# An antibody Fv against biotin carboxyl carrier protein

The target is the bacterial biotin carboxyl carrier protein, the part of acetyl-CoA carboxylase that carries biotin between catalytic sites.

Target sequence: MVGTFYSAPEPGADPYVKAGSRVAAGQVVCIIEAMKIMNEIEAEVAGLVREVCVENAQPVEFGQPLFRVDPHG

Starting Fv: VH: QVQLQESGPGLVKPSETLSLTCTVSGGSISNYFWSWVRQPPGKGLEWIGYILYAELTYYNPSLKSRLTISVDMSKSQFSLTLSSATAADTAVYYCARGGTGSLRNLLYYWGQGTLVTVSS VL: DIVMTQSPLSLPVTPGEPASISCRSSQSLLGRGDYYYLAWYLQKPGQSPQLLIYLASNRASGVPDRFSGSGSGTDFTLKISRVEAEDVGVYYCMQNVRGPYTFGQGTRLEIK

Predicted starting complex, target first:
Amino acid sequence: MVGTFYSAPEPGADPYVKAGSRVAAGQVVCIIEAMKIMNEIEAEVAGLVREVCVENAQPVEFGQPLFRVDPHG
Amino acid sequence: QVQLQESGPGLVKPSETLSLTCTVSGGSISNYFWSWVRQPPGKGLEWIGYILYAELTYYNPSLKSRLTISVDMSKSQFSLTLSSATAADTAVYYCARGGTGSLRNLLYYWGQGTLVTVSS
Amino acid sequence: DIVMTQSPLSLPVTPGEPASISCRSSQSLLGRGDYYYLAWYLQKPGQSPQLLIYLASNRASGVPDRFSGSGSGTDFTLKISRVEAEDVGVYYCMQNVRGPYTFGQGTRLEIK
Repeated sequence: MVGTFYSAPEPGADPYVKAGSRVAAGQVVCIIEAMKIMNEIEAEVAGLVREVCVENAQPVEFGQPLFRVDPHG
Repeated sequence: QVQLQESGPGLVKPSETLSLTCTVSGGSISNYFWSWVRQPPGKGLEWIGYILYAELTYYNPSLKSRLTISVDMSKSQFSLTLSSATAADTAVYYCARGGTGSLRNLLYYWGQGTLVTVSS
Repeated sequence: DIVMTQSPLSLPVTPGEPASISCRSSQSLLGRGDYYYLAWYLQKPGQSPQLLIYLASNRASGVPDRFSGSGSGTDFTLKISRVEAEDVGVYYCMQNVRGPYTFGQGTRLEIK
């Protein structure tokens, strides 16, 4: 997917997750804006977020990793 | 169809904590912006804040030091507490929910509102 | 905080005639996706507010097409092409480009 990564639900808000956050499957973790559509991206697996790989408002490409999640953490 | 209903004491003494609950029916208490707004009698609307995912909050800076918004998933309720109440906190309090998509951070569904008076 | 200023504050209207309400913001409301994050609400007498317009120009579900919104940057307008008796109430603009969300002071529309 080619688009823009947003780490927070809106400008000025705290990010959905950060390194050290625990996420559940189905939890929204970022927004990807593509073709002017805001797509909420859900975690596929539960786990501990080890890294947020992209900075807010930066472009992203198809296949680019967004988060590293440790399902055993 | 989702419905929101505010409840709580209509009278609060100065310096005490103002406490309200919004009960959600006709829909789930999950992945939405759950918001509070207030309106002093005869005056305009003031946005208070929201809670998202039961833990991610954003509060109006004018109220932040006294404000807590929380969710009780088991009761399908979210709540507002405002400590150290003063007469300036007298208002009709509304709870509201966002819509979906482009409407998610808007005030799409509203409760009927409840008047809270802060007075001796 | 973004200050929202409405005009007029009082708007008496003859039924069947158009009405126009202006809203200005102290900062641009341009946000994600290059949309303007400006909403209009109507609070009818004795009722909770209801959403009319979002993203400056989109009508919410169930809102009659006599209501339209326009504008960009810091200048926005709500128009009612033919005012009906049920349109009486107080109209508020609100920005949701960033928190804290802020409302205009309201425009009271009355039938004269």

The site centres on a proline-rich loop running from A8 to V17. Around it lie the loop residues G26 to V28 and K36, and strand residues including Y6, I31, M38 and E40.

H: and L: mark the binder's heavy and light chains, and target residues have no prefix. Numbering is sequential along each chain, not by an antibody scheme. All structures and binding effects here come from evaluating computer models, not from measurement. Each variant is built on, and compared with, the working design, the best one so far.

## L:Y37R

L:Y37, in CDR-L1, only grazes M38. It seems from the modelling that the L:Y37R variant binds much less strongly than the working design. No reliable pose emerges, and so faint a contact does not explain the loss. The ring may support neighbouring loops.

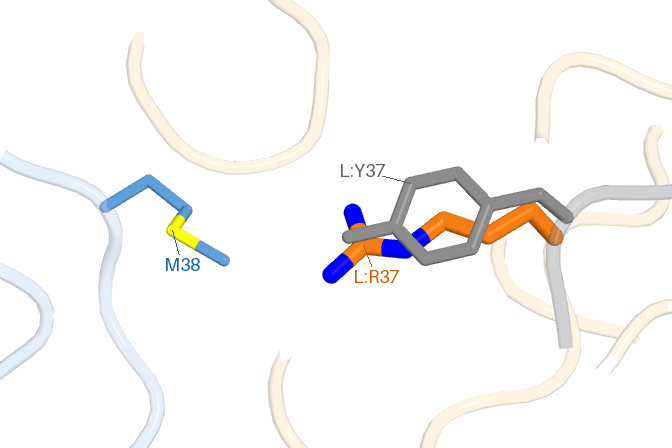
L:Y37R near M38, with the old side chain in gray, the new one in orange and target residues in blue. Only one of the repeated predictions is pictured each time, with dashes for its possible hydrogen bonds; the text counts only contacts that most of the models share.

## L:V97N

L:V97, in CDR-L3, brushes P11. Carrying L:V97N, the binder is predicted to be severely impaired and cannot be placed with confidence. A polar amide may be a poor substitute for valine in a nonpolar spot, though the slight contact offers little evidence.

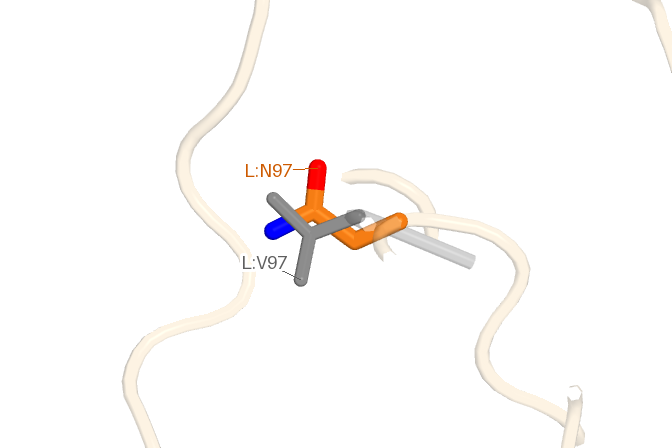
L:V97N, with no target residue close enough to be drawn.

## L:R32P + L:G99F + L:Y101N

L:R32, in CDR-L1, lies against Y6, E10, P11 and M38 and hydrogen-bonds to the backbone of A8 and P9. In CDR-L3, L:G99 skims E10, while L:Y101 rests on it and hydrogen-bonds to it. If these swaps are introduced, binding is expected to weaken sharply. The pose is uncertain. Proline cannot donate arginine's hydrogen bonds and asparagine lacks tyrosine's reach, but the effects cannot be separated.

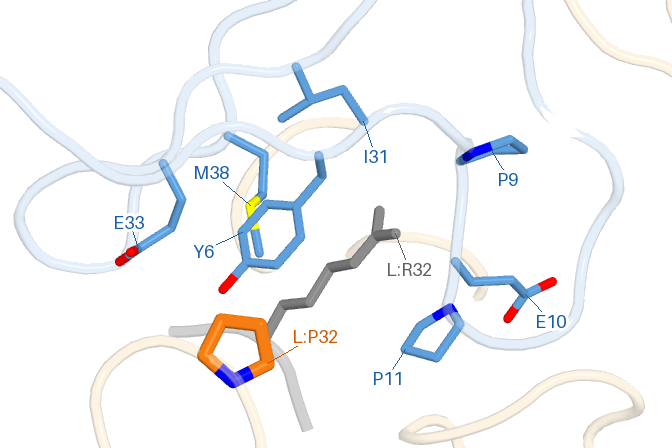
L:R32P among target residues including Y6, P9, E10, P11 and M38.

## H:S102L

H:S102, in CDR-H3, has no lasting contact with the target. H:S102L is predicted to be favorable for binding. The leucine lightly touches K36 and M38; elsewhere, H:N31 settles against V28 and the L:G33 backbone hydrogen-bonds to K36. A longer nonpolar side chain plausibly suits methionine and the hydrocarbon stem of lysine, and may help seat the other loops. This variant becomes the working design.

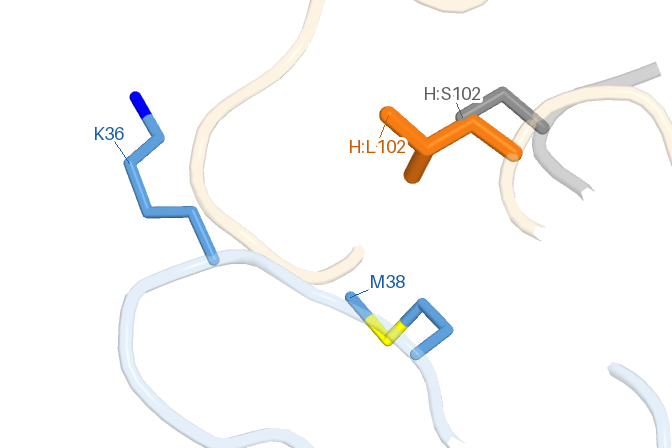
H:S102L beside K36 and M38.

## H:Y50H + H:L102K + L:R32I

H:Y50, in CDR-H2, touches and hydrogen-bonds to E10. H:L102 grazes K36 and M38, and L:R32 grips the central loop. Under these swaps, computed affinity moves far downward, with no dependable pose. Histidine may fall short of E10, lysine may be repelled by K36, and isoleucine has no polar group. Any of these could contribute.

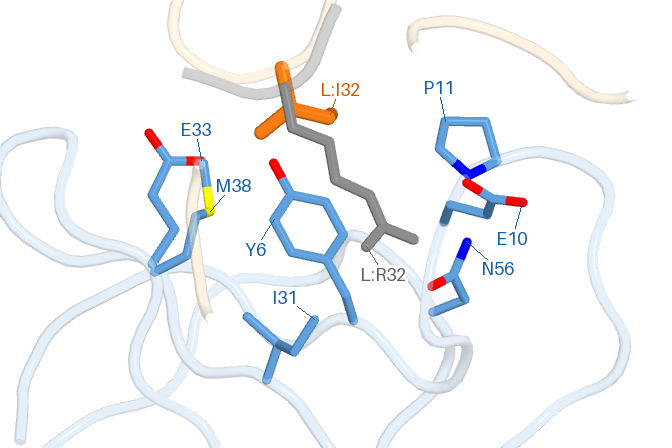
L:R32I laid onto the earlier design's pose, near Y6, E10, P11 and M38.

## L:R32L

Here only L:R32 changes, the residue that spans Y6 to M38 and bonds to the backbone of A8 and P9. The predicted affinity of the L:R32L variant comes out far behind the working design's. No convincing pose is found. Nonpolar bulk alone appears insufficient, probably because leucine offers neither a broad, flat face nor a hydrogen-bond donor.

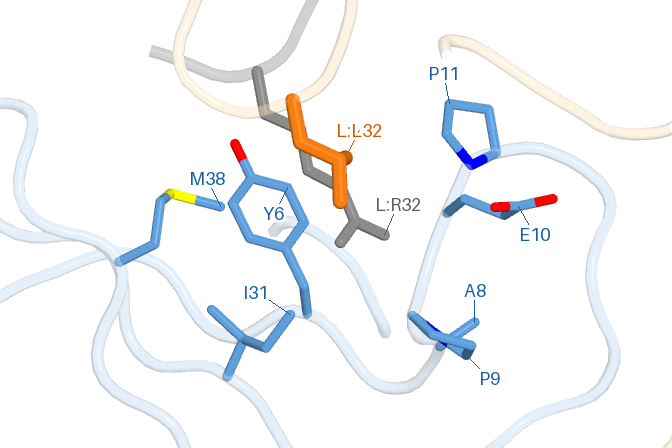
L:R32L with Y6, A8, P9, E10, P11 and M38.

## H:L56F + H:N105T + L:R32F

H:L56, in CDR-H2, nestles against P9, D14 and Y16. H:N105, in CDR-H3, hydrogen-bonds to E10, and L:R32 holds the loop backbone. This variant appears, in the models, to bind far more weakly, and its placement is unresolved. Phenylalanine cannot supply the side-chain hydrogen bonds of L:R32 and may crowd the space at H:56, but no swap is tested alone.

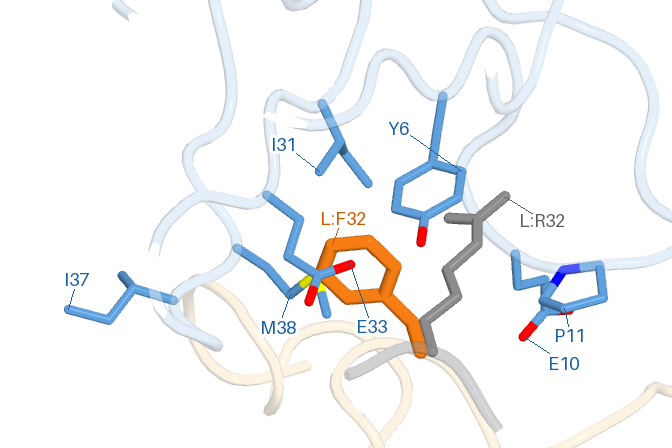
L:R32F laid onto the earlier design's pose, near Y6, E10, P11 and M38.

## H:Y50F + H:L56D + H:Y58D

Within CDR-H2, H:Y50 bonds to E10, H:L56 covers P9, D14 and Y16, and H:Y58 now just reaches G12. Carrying all these swaps, the binder is greatly impaired in predicted binding. It has no trustworthy pose. The likely costs are the missing hydroxyl for E10 and new negative charges facing a loop that already holds E10 and D14.

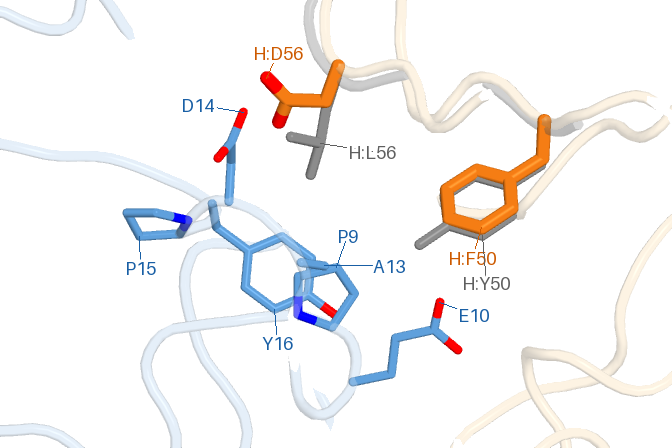
H:L56D and H:Y50F laid onto the earlier design's pose, near P9, E10, D14 and Y16.

## H:R104G + L:R32Y

H:R104, in CDR-H3, forms a salt bridge with E40, leans on I31 and E40, and hydrogen-bonds to the P9 backbone. L:R32 meets the same loop from the light chain. If both swaps are made, modelled binding weakens drastically and the pose becomes indeterminate. Glycine cannot replace any side-chain contact of H:R104, and two positive charges leave an acidic site. The pair says little about tyrosine itself.

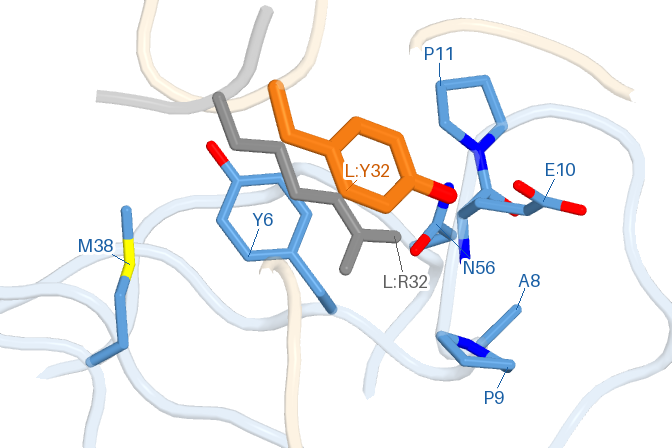
L:R32Y among Y6, A8, P9, E10, P11 and M38.

## H:W34R + H:Y53R

H:W34, in CDR-H1, makes no steady contact, while H:Y53, in CDR-H2, currently rests on Q27. The pair is favorable for computed binding. H:R53 hydrogen-bonds to the backbone of Y16 and V28 and lies along Y16 and Q27, whereas H:R34 stays off the target. H:F33 gains contact with P9 as H:L56 loses it. Arginine's reach and hydrogen-bond donors probably suit the exposed backbone, although H:W34R could act indirectly. Both swaps are carried forward.

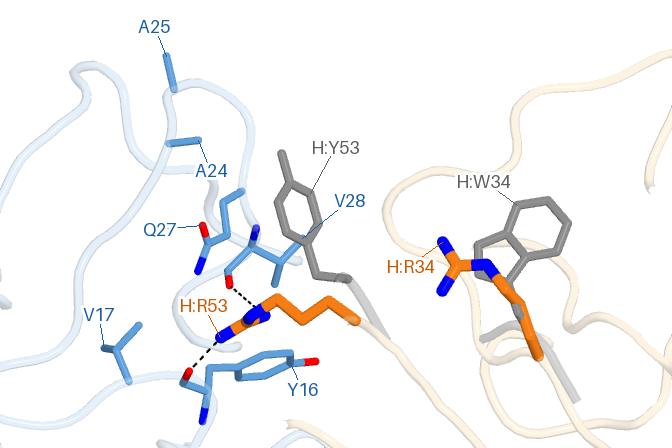
H:Y53R and H:W34R, with target residues including Y16, V17, Q27 and V28.

## L:R32H + L:V97M

L:R32 still bonds to A8 and P9 and touches Y6, E10, P11 and M38; L:V97 brushes P11. Under these swaps, predicted affinity drops steeply. L:H32 keeps Y6, E10 and P11 but gives up M38 and the backbone bonds. L:M97 presses on P11, and the L:G99 backbone gains a bond to E10. Elsewhere, the H:R104 salt bridge, the L:G33 bond to K36 and the packing of H:R53 against Y16 disappear. Histidine may be too short, or methionine may shift the fit.

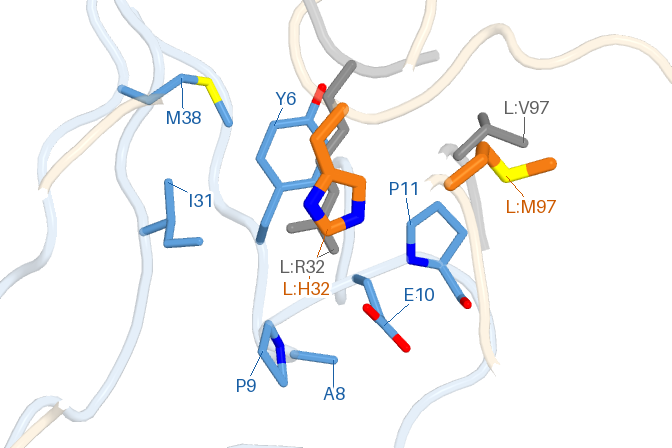
L:R32H and L:V97M near Y6, A8, P9, E10, P11 and M38.

## H:N105T + L:R32Y + L:Y101H

All three original residues meet E10: H:N105 and L:Y101 hydrogen-bond to it, and L:R32 lies against it while bonding to the nearby backbone. The modelled affinity of this variant comes out ahead of the working design's.

L:Y32 covers Y6, P9, E10 and P11 and hydrogen-bonds to the E10 backbone. L:H101 preserves the contact and bond with E10, which H:T105 only grazes. The H:G101 backbone gains a bond to E40. H:L52 moves from P9 to Y16, H:L56 trades D14 for P9, and H:R53 stops packing against Y16.

Tyrosine plausibly combines a flat face for the prolines with a donor for the backbone. Yet L:R32Y and H:N105T each appeared earlier in much weaker variants, so credit belongs to the combination, which becomes the working design.

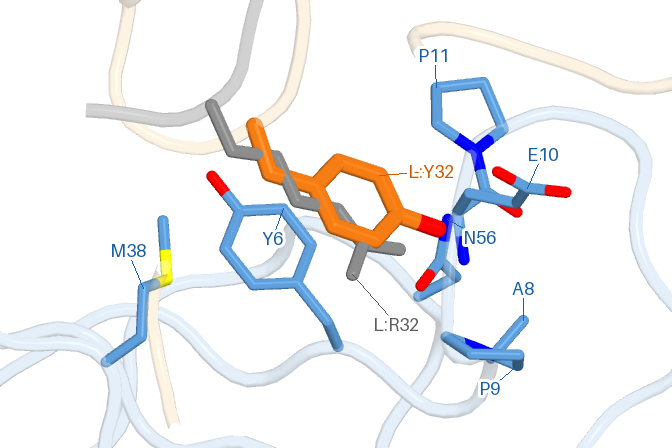
L:R32Y beside Y6, A8, P9, E10, P11 and M38.

## H:R53Y

H:R53 bonds to the backbone of Y16 and V28 and touches Q27. With the starting tyrosine restored, the binder seems, by prediction, to hold the target much less strongly. H:Y53 retains only Q27. Hydrogen bonds from H:N31 to V28, H:G101 to E40 and L:Y35 to K36 also vanish, despite a recovered H:R104 salt bridge and added contacts with A8 and P9. This lone swap shows that arginine matters in this background, probably by anchoring the edge of the site.

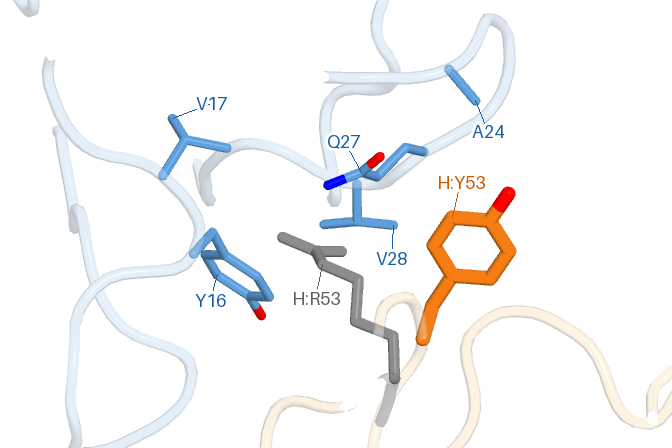
H:R53Y near Y16, V17, Q27 and V28.

## H:F33A + H:L102A + L:V97I

H:F33, in CDR-H1, sits against P9, H:L102 now lies firmly on M38, and L:V97 skims E10 and P11. Carrying these swaps, the binder is expected to be heavily impaired, and no clear pose results. The alanines presumably strip away nonpolar contact, while isoleucine's part is unknown.

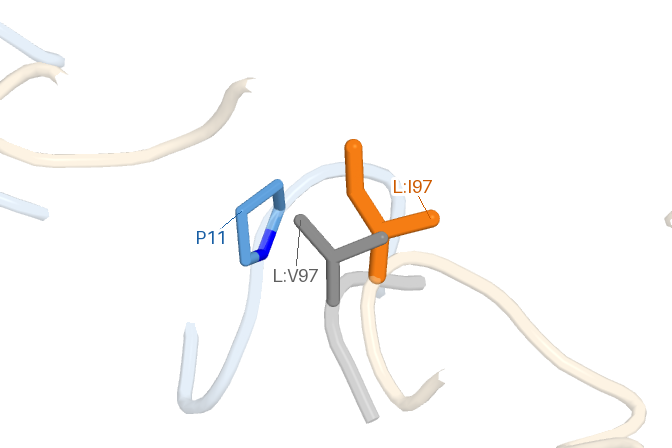
L:V97I beside P11.

## H:L56S + L:Y32V

H:L56 contacts P9 and Y16, and L:Y32 covers Y6 and P9 to P11 while bonding to the E10 backbone. If both swaps are introduced, binding is predicted to weaken greatly. The models settle on no firm pose. Both replacements are smaller and probably leave gaps around the prolines, and valine cannot make the hydrogen bond.

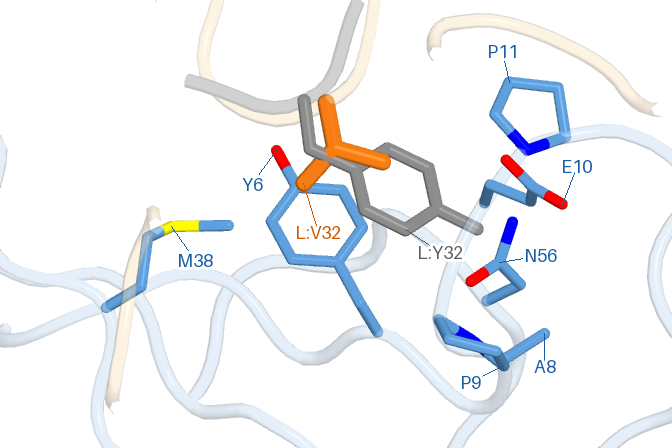
L:Y32V with Y6, A8, P9, E10, P11 and M38.

## H:F33G + H:L56E + L:N96F

H:F33 and H:L56 flank P9, with H:L56 also on Y16, while L:N96, in CDR-L3, hardly reaches E10. The set is strongly unfavorable for predicted binding and yields no credible pose. Glycine removes a ring from P9, glutamate brings negative charge near D14, and phenylalanine may crowd E10. Their shares cannot be told apart.

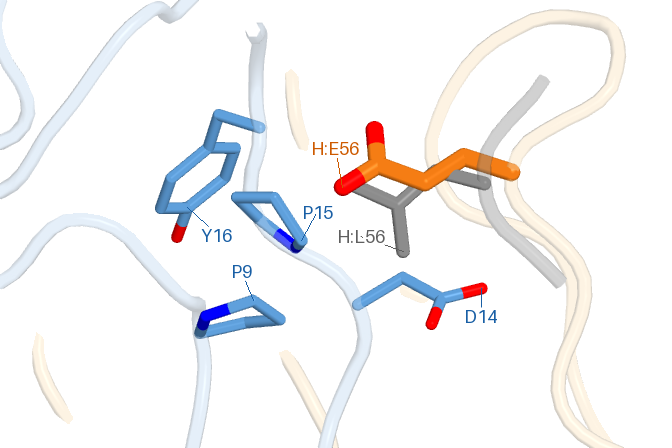
H:L56E laid onto the earlier design's pose, near P9, D14, P15 and Y16.

## What the target wants from a binder

The best design carries H:W34R + H:Y53R + H:S102L + H:N105T + L:R32Y + L:Y101H. It is predicted to bind far better than the starting Fv, with a confidently modelled interface.

Final Fv: VH: QVQLQESGPGLVKPSETLSLTCTVSGGSISNYFRSWVRQPPGKGLEWIGYILRAELTYYNPSLKSRLTISVDMSKSQFSLTLSSATAADTAVYYCARGGTGLLRTLLYYWGQGTLVTVSS VL: DIVMTQSPLSLPVTPGEPASISCRSSQSLLGYGDYYYLAWYLQKPGQSPQLLIYLASNRASGVPDRFSGSGSGTDFTLKISRVEAEDVGVYYCMQNVRGPHTFGQGTRLEIK

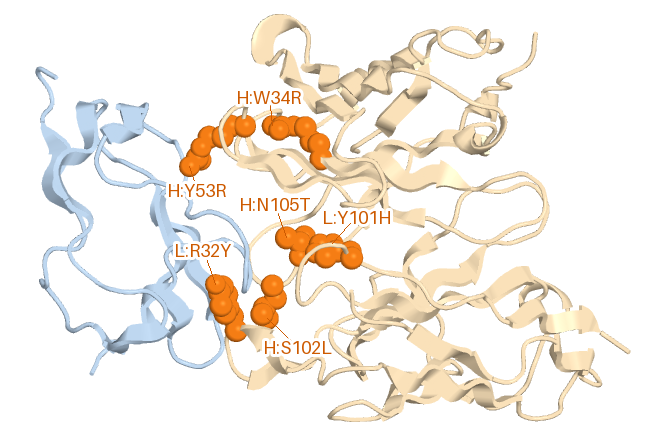
The final complex, with the target pale blue, the binder pale orange and side chains that differ from the start as orange spheres.

The predictions favor enclosing the loop from P9 to P11 with rings and nonpolar side chains while supplying hydrogen-bond donors. H:F33 and H:L56 cover P9, H:L52 and H:L56 meet Y16, and H:Y50 and L:H101 bond to E10. L:32 appears to need a long or broad side chain that also bonds to the backbone: arginine, or tyrosine in the company of H:T105 and L:H101.

Around this centre, the models favor arginine at H:53 for the backbone of Y16 and V28, leucine at H:102 for M38, and a retained H:R104 reaching P9, I31 and E40. H:N31 and L:Y35 add backbone bonds at the rim.

The single swaps argue against leucine at L:32, a return to tyrosine at H:53, and the swaps L:Y37R and L:V97N, even though those two positions scarcely meet the target. Combined swaps suggest, less firmly, avoiding acidic residues near E10 and D14 and smaller side chains around P9.